Tuning a nanobody against the PH domain of Rho GTPase-activating protein 42

The target is the PH domain of human Rho GTPase-activating protein 42, and the binder is a 114-residue nanobody. Every structure and binding effect described here is a computed prediction, and none has been measured.

Target sequence: QWTMEGYLYVQEKRPLGFTWIKHYCTYDKGSKTFTMSVSEMKSSGKMNGLVTSSPEMFKLKSCIRRKTDSIDKRFCFDIEVVERHGIITLQAFSEANRKLWLEAMDGKEP

Starting nanobody: QVQLQESGGGLVQAGGSLRLSCAASGSISSDYIMGWYRQAPGKQREFVAISLEGGRMIAGSVKGRFTISRDNAKNTVYLQMNSLEPEDTAVYYCNVDQDSTEYWGQGTQVTVSA

A model of the two together, with the target as the first chain:
């Protein structure tokens, strides 16, 4: 009956670790549809005025809060979606922001 | 303590637009949630929209017609209401939630005539 939208950082694996790429995300509770699109031009993307790619659309399978935060991985939660093998790790901007996303997406405790 | 002042309500024809404002004053933390609820006569107060750092939630009944935004420098939240319908007639209340304490405004009447 509602939609949640806002920015989240999406973890992407790199040869020597991982990086966080800012995405604009939405979740529609009625259809269980999660979308995300790259929306930030950081050091890896220097193109001001970049035409953002079409939003990727996913059907949500699960959403789980991370059990323990660490200094470099605070406010994280994991989702599984129908369209991808494996976990997508997302980072919110604050504990309140993560809590709201978890409530919107029927998130589970680990 | 936090005090809230709503403005922008009024009478408008169906299909019209209004913009509500809510200014918060007092001891405002950087981690507050601001939003709008509404109550039509004889009905329970219902959620309309909220804004927080990094995101927002919007009720499905107003999605695509109402937009919430905020100006953190002025501690002010706005509700842009487009394509108004008679069913949107209600008293609109501003809400601030910080540190597990809720603050409510006095409300502003929005009336949408056919």
């Amino acid at each position: 009956q509602w939609t949640m939208e806002g920015y989240l950082y999406v973890q992407e694996k790199r040869p020597l670790g991982f990086t966080w790429i800012k995405h604009y995300c939405t979740y529609d509770k009625g259809s269980k549809t999660f979308t995300m699109s790259v929306s930030e031009m950081k050091s890896s993307g220097k193109m001001n005025g970049l035409v953002t790619s079409s939003p990727e659309m996913f059907k949500l399978k699960s959403c789980i809060r991370r059990k323990t935060d660490s200094i470099d991985k605070r406010f994280c939660f994991d989702i599984e979606v129908v369209e991808r093998h494996g976990i997508i790790t997302l980072q919110a901007f604050s504990e309140a922001n993560r809590k709201l996303w978890l409530e919107a997406m029927d998130g589970k405790e680990p | 303590q936090v005090q809230l002042q709503e403005s922008g309500g009024g009478l408008v024809q169906a299909g019209g637009s209004l913009r509500l404002s809510c200014a918060a004053s007092g001891s405002i933390s950087s981690d507050y949630i601001m939003g709008w609820y509404r109550q039509a006569p004889g009905k329970q107060r219902e959620f309309v929209a909220i804004s927080l750092e990094g995101g927002r939630m919007i009720a499905g009944s107003v999605k695509g017609r109402f937009t919430i935004s905020r100006d953190n420098a002025k501690n002010t939240v706005y509700l842009q209401m487009n394509s108004l319908e008679p069913e949107d007639t209600a008293v609109y209340y501003c809400n601030v939630d910080q540190d597990s304490t809720e603050y409510w405004g006095q409300g502003t009447q929005v009336t949408v005539s056919a």

Residues are numbered sequentially along each chain, not by an antibody scheme. The starting design lays its CDR2 along the target's first strand. Backbone hydrogen bonds join binder G54, R56, I58 and G60 to target Y7, E5, T3 and Q1, respectively. Binder R56 also forms a salt bridge with target E5, and framework K63 rests on target T3.

Beside the strand lies a target helix. Binder L52 packs against its A96, N97 and L100, binder I50 against L100, and binder M57 against L100 and the strand's W2 and M4. All mutations are in the binder, and each variant is built on and compared with the template, the best design so far.

1. E53I and G55A change CDR2 together. Binder E53 only grazes target N97, and binder G55 lightly touches target E5 and G6. The complex with this variant is predicted to be much tighter than the starting one, and it becomes the template. I53 still just grazes N97, while A55 extends its light contacts to target M4, N97 and W101. A methyl group may fill a small space between strand and helix, and removing a charge at the interface may help too, but the two contributions cannot be separated.

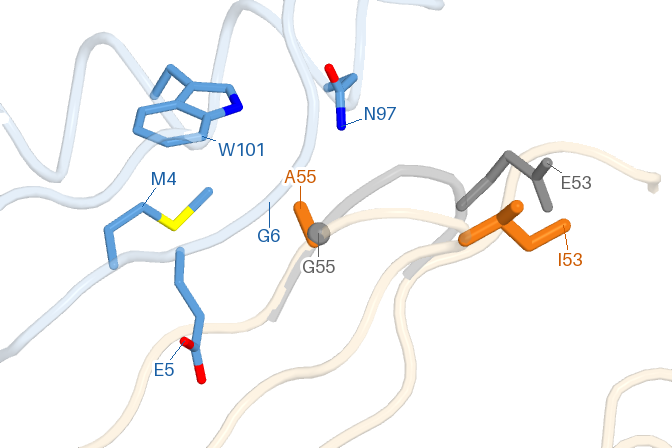
G55A and E53I near target M4, E5, G6, N97 and W101, with old side chains in gray, new ones in orange and target residues in blue. The close-ups each come from a single predicted structure, whose polar contacts are dashed; the discussion ignores those that don't recur across predictions.

2. Let's talk about Q98D, in CDR3, where the glutamine has no steady contact with the target. The mutation is predicted to help binding and is carried forward. D98 makes no steady contact either, although binder F47, I50 and M57 now pack against P110 at the end of the target chain. The effect is presumably indirect, and the contacts do not show how it arises.

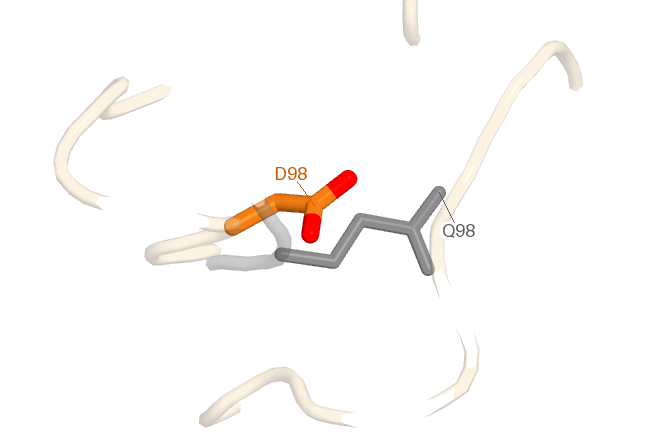
Q98D, with no target residue close enough to be drawn.

3. A55G and R56K come as a pair. Binder A55 sits lightly between the target's strand and helix, while R56 meets target E5 through a backbone hydrogen bond, packing and a salt bridge. On this prediction, the pair would make binding much weaker. The variant cannot be placed on the target with confidence. Glycine gives up the methyl group, and lysine keeps the charge but lacks arginine's broad hydrogen-bonding tip, so either could be responsible.

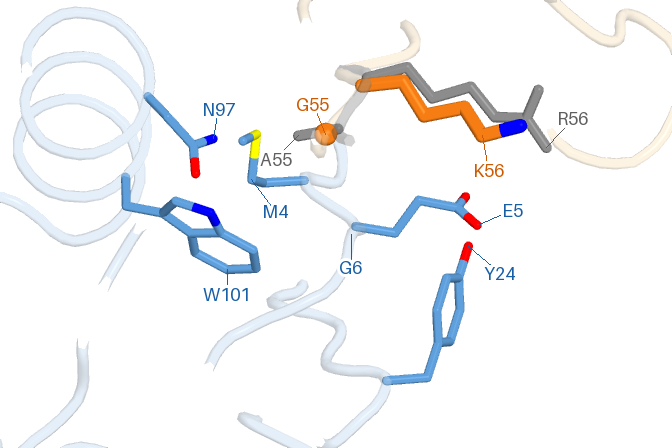
R56K and A55G with target M4, E5, G6, Y24, N97 and W101.

4. I58W replaces an isoleucine whose backbone hydrogen-bonds to target T3. The modelled complex is far weaker than the template's. W58 keeps that bond and adds packing against target E5, but binder F47, I50 and M57 all lose target P110. Isoleucine branches at its beta carbon, a shape that favors an extended strand, and tryptophan may support this backbone less well.

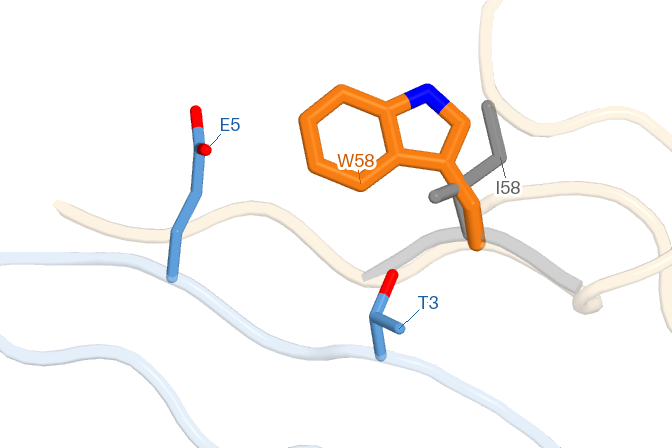
I58W beside target T3 and E5.

5. Consider I58Y, which replaces the same isoleucine opposite target T3. It is predicted to hurt binding. The backbone bond survives, but binder R56 stops packing on target E5. In CDR1, D31 loses a hydrogen bond to the backbone of target A96, and I33 loses its packing on that residue. Such scattered losses suggest that the ring slightly shifts how the nanobody sits.

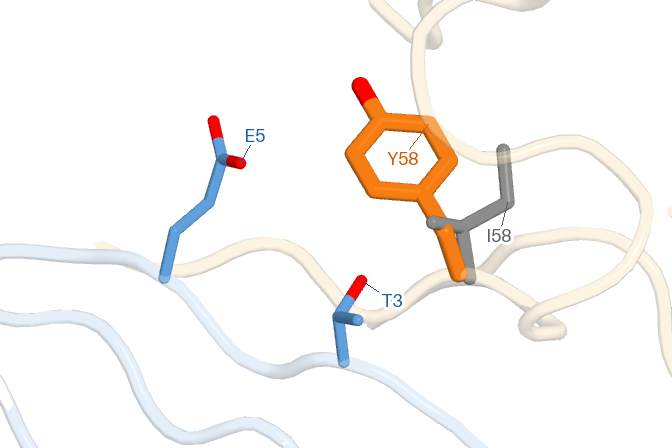
I58Y beside target T3 and E5.

6. A55L enlarges the alanine that brushes target M4, E5, G6, N97 and W101. By the calculation, it would make binding much weaker. L55 packs against target M4, N97, L100 and W101, but three other binder contacts disappear: I33 with target A96, I50 with P110 and M57 with L100. Leucine probably needs more room than the site offers and gains its contacts by displacing others.

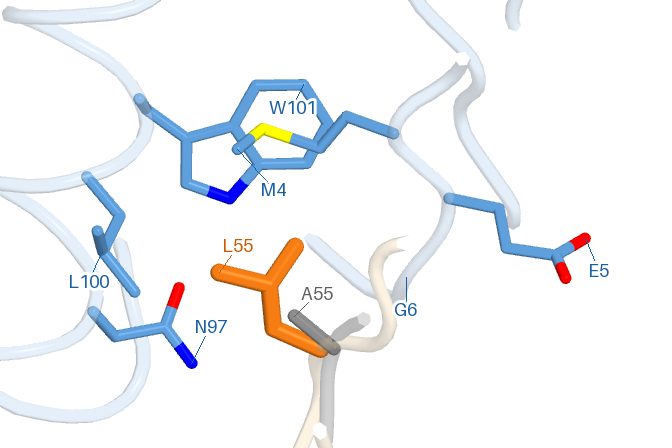
A55L among target M4, E5, G6, N97, L100 and W101.

7. D31H and A55K alter two loops. Binder D31 hydrogen-bonds to target S94 and the backbone of A96, and also packs on A96, while binder A55 lies between strand and helix. The complex is predicted to be much weaker than the template's, and no reliable binding arrangement emerges. Histidine removes a negative charge well suited to the start of a helix, and lysine brings a long, charged chain into a confined spot. Either or both may be the cause.

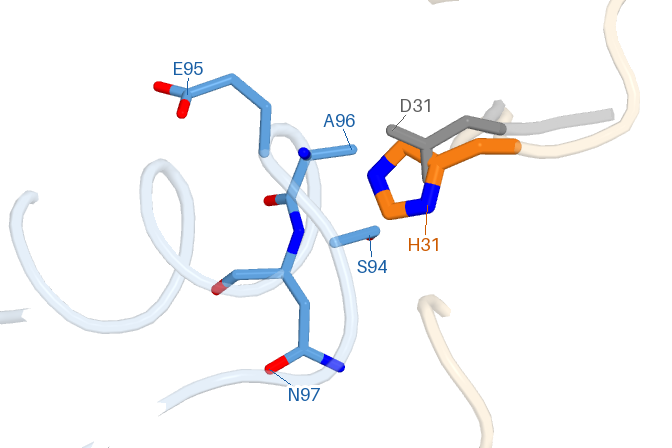
D31H near target S94, E95, A96 and N97, with the variant laid onto the earlier design's pose.

8. Now take I58L, which swaps the isoleucine paired with target T3 for its isomer. It is expected to hurt binding severely. The backbone bond remains, yet binder F47, I50 and M57 lose target P110, as they do with tryptophan. Leucine matches isoleucine in size and is similarly hydrophobic, so the result points to shape, plausibly the missing beta branch.

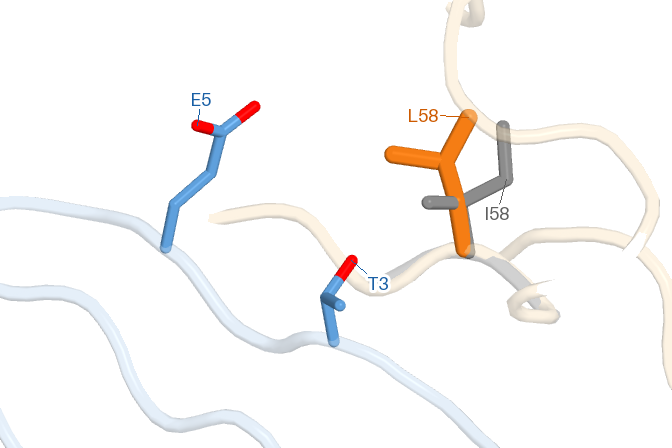
I58L beside target T3 and E5.

9. A55M puts a flexible side chain in place of the alanine that lightly touches the strand and target N97 and W101. On this prediction, it would make binding weaker. M55 packs on the same four target residues as leucine, while binder I33 loses target A96. The penalty is smaller than leucine's, perhaps because an unbranched chain adapts more easily to a cramped space.

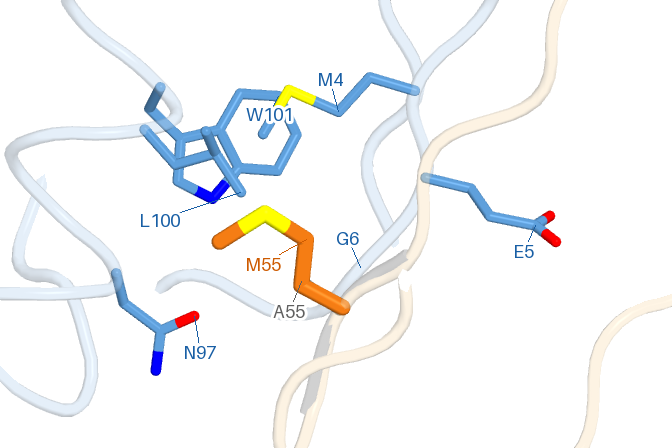
A55M among target M4, E5, G6, N97, L100 and W101.

10. A55R changes that same alanine, next to target M4 and W101, with no accompanying mutation. The complex is computed to be far weaker than the template's, and its geometry is too uncertain to assign contacts. Arginine's bulk and charge probably both conflict with this narrow, partly hydrophobic site, despite the nearby acidic target E5.

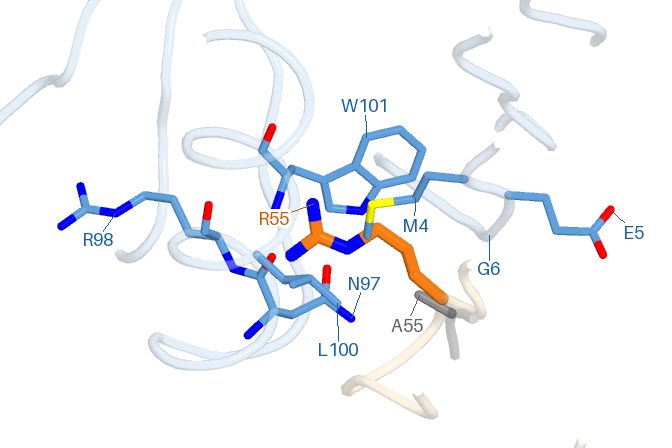
A55R near target M4, E5, G6, N97, R98, L100 and W101, with the variant laid onto the earlier design's pose.

11. Let's look at L52V, which shortens a leucine that packs on target N97 and L100 in the template. It is predicted to help binding, and this variant becomes the template. V52 keeps both contacts and adds target A96. Binder D31 gains a hydrogen bond to the backbone of target E95, binder I33 packs on target K99, and binder A55 now packs on target W101. The smaller side chain seems to let CDR1 and CDR2 settle closer to the helix.

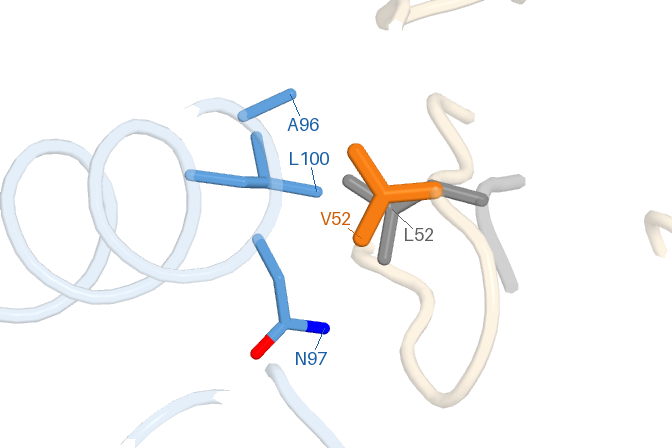
L52V against target A96, N97 and L100.

12. I33L and G54E are made together. Binder I33 packs on target K99 and L100, and binder G54 shares a backbone hydrogen bond with target Y7. In the model, the pair would leave binding about the same, so the template stays. L33 trades K99 for target A96, while E54 keeps the backbone bond and reaches target F93. Both changes may be tolerated, or their effects may cancel.

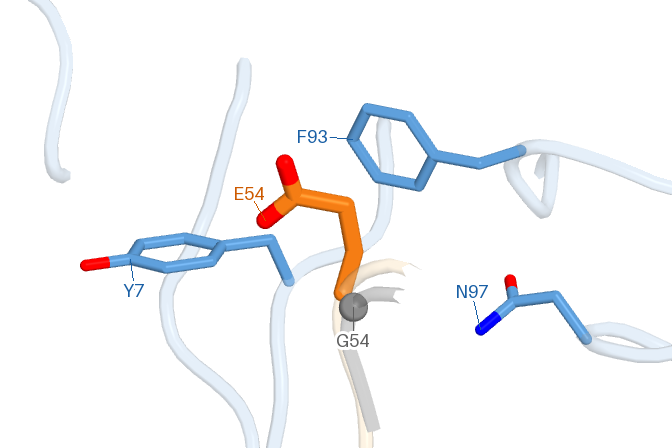
G54E near target Y7, F93 and N97.

13. I33T puts a smaller, polar residue where the isoleucine meets target K99 and L100. The complex is predicted to be about as tight as the template's, which is retained. T33 loses that packing and only skims target A96, suggesting that these contacts contribute little.

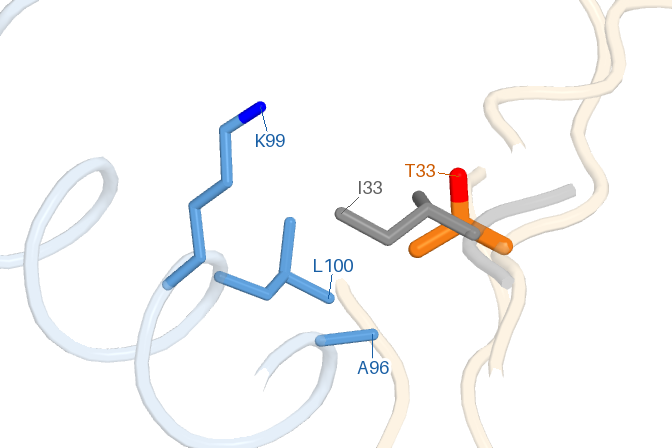
I33T beside target A96, K99 and L100.

14. Consider I58V, which trims one carbon from the isoleucine bonded to target T3. It is not expected to change binding appreciably and is not adopted. The backbone bond holds, although binder A55 no longer packs on target W101. Valine shares the beta branch that tryptophan, tyrosine and leucine lack, which supports the idea that strand-favoring shape matters here.

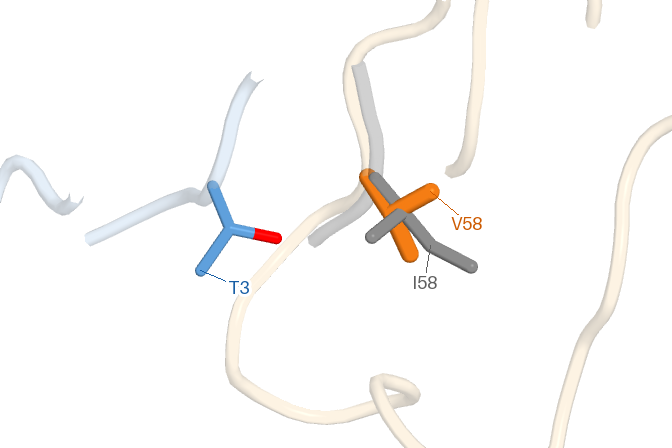
I58V beside target T3.

15. I33G removes the side chain that rests on target K99 and L100. On this prediction, binding would be essentially no different, and the template is unchanged. G33 has no steady contact with the target, and binder A55 loses its packing on target W101. As with threonine, the result suggests that this position bears little of the load.

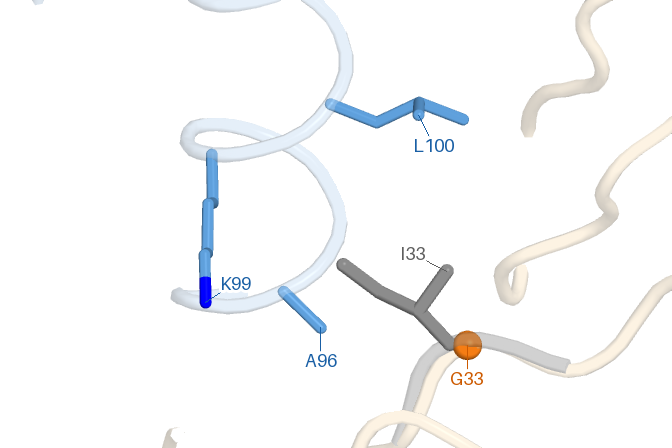
I33G near target A96, K99 and L100.

16. G54N adds a side chain to the glycine whose backbone pairs with target Y7. The modelled complex is about as tight as the template's, so the glycine stays. N54 preserves the hydrogen bond and packs on target Y7 and F93. There appears to be room for a side chain here, but the extra contacts bring no clear predicted gain.

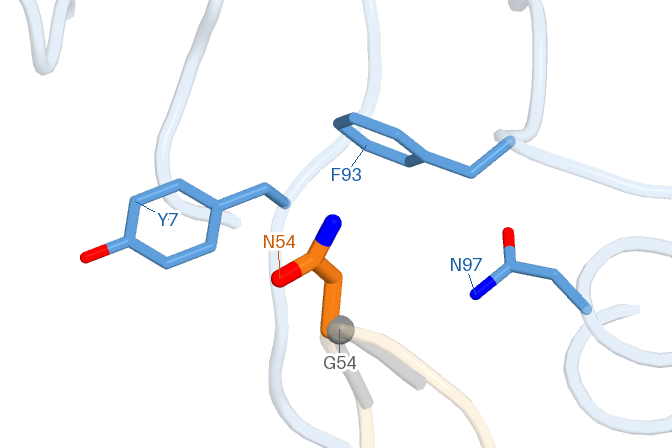
G54N near target Y7, F93 and N97.

The best design overall is variant 11, which carries L52V, E53I, G55A and Q98D and is predicted to bind much more tightly than the starting nanobody. Its modelled interface is confident. It also includes a hydrogen bond from the backbone of binder I53 to target N97, a salt bridge from binder D97 to target K99, and packing of binder F47 on target W2 and binder M57 on target A104.

Final nanobody: QVQLQESGGGLVQAGGSLRLSCAASGSISSDYIMGWYRQAPGKQREFVAISVIGARMIAGSVKGRFTISRDNAKNTVYLQMNSLEPEDTAVYYCNVDDDSTEYWGQGTQVTVSA

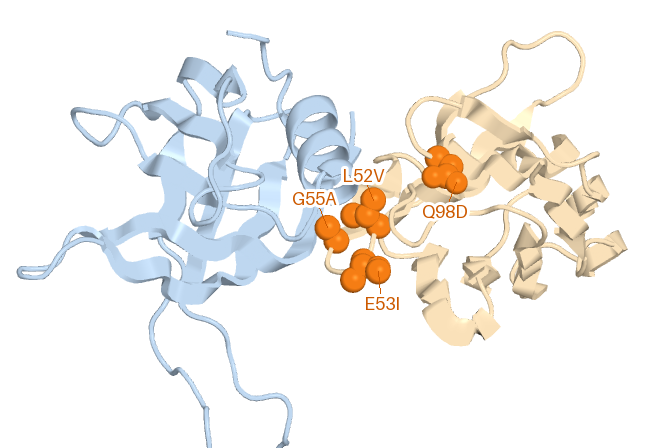
The whole final complex, with the target in pale blue, the binder in pale orange and the side chains that differ from the start as orange spheres.

The predictions favor a binder that pairs its backbone with the target's first strand, through positions 54, 56, 58 and 60, and fits compact side chains against the neighboring helix. On the binder, they favor valine over leucine at 52, alanine at 55, and beta-branched isoleucine or valine at 58. Binder I50 and M57 provide hydrophobic cover for target L100, with M57 also reaching W2 and M4, though neither is varied here.

Binder R56, facing target E5, and D31, at the start of the helix, look worth keeping, as does I53, but each is tested only alongside another mutation. Aspartate is favored at binder 98 for reasons that remain unclear, while 33 and 54 tolerate the substitutions tried. The predictions argue against larger or positively charged residues at binder 55, and against leucine or aromatic rings at 58, even when they add contacts.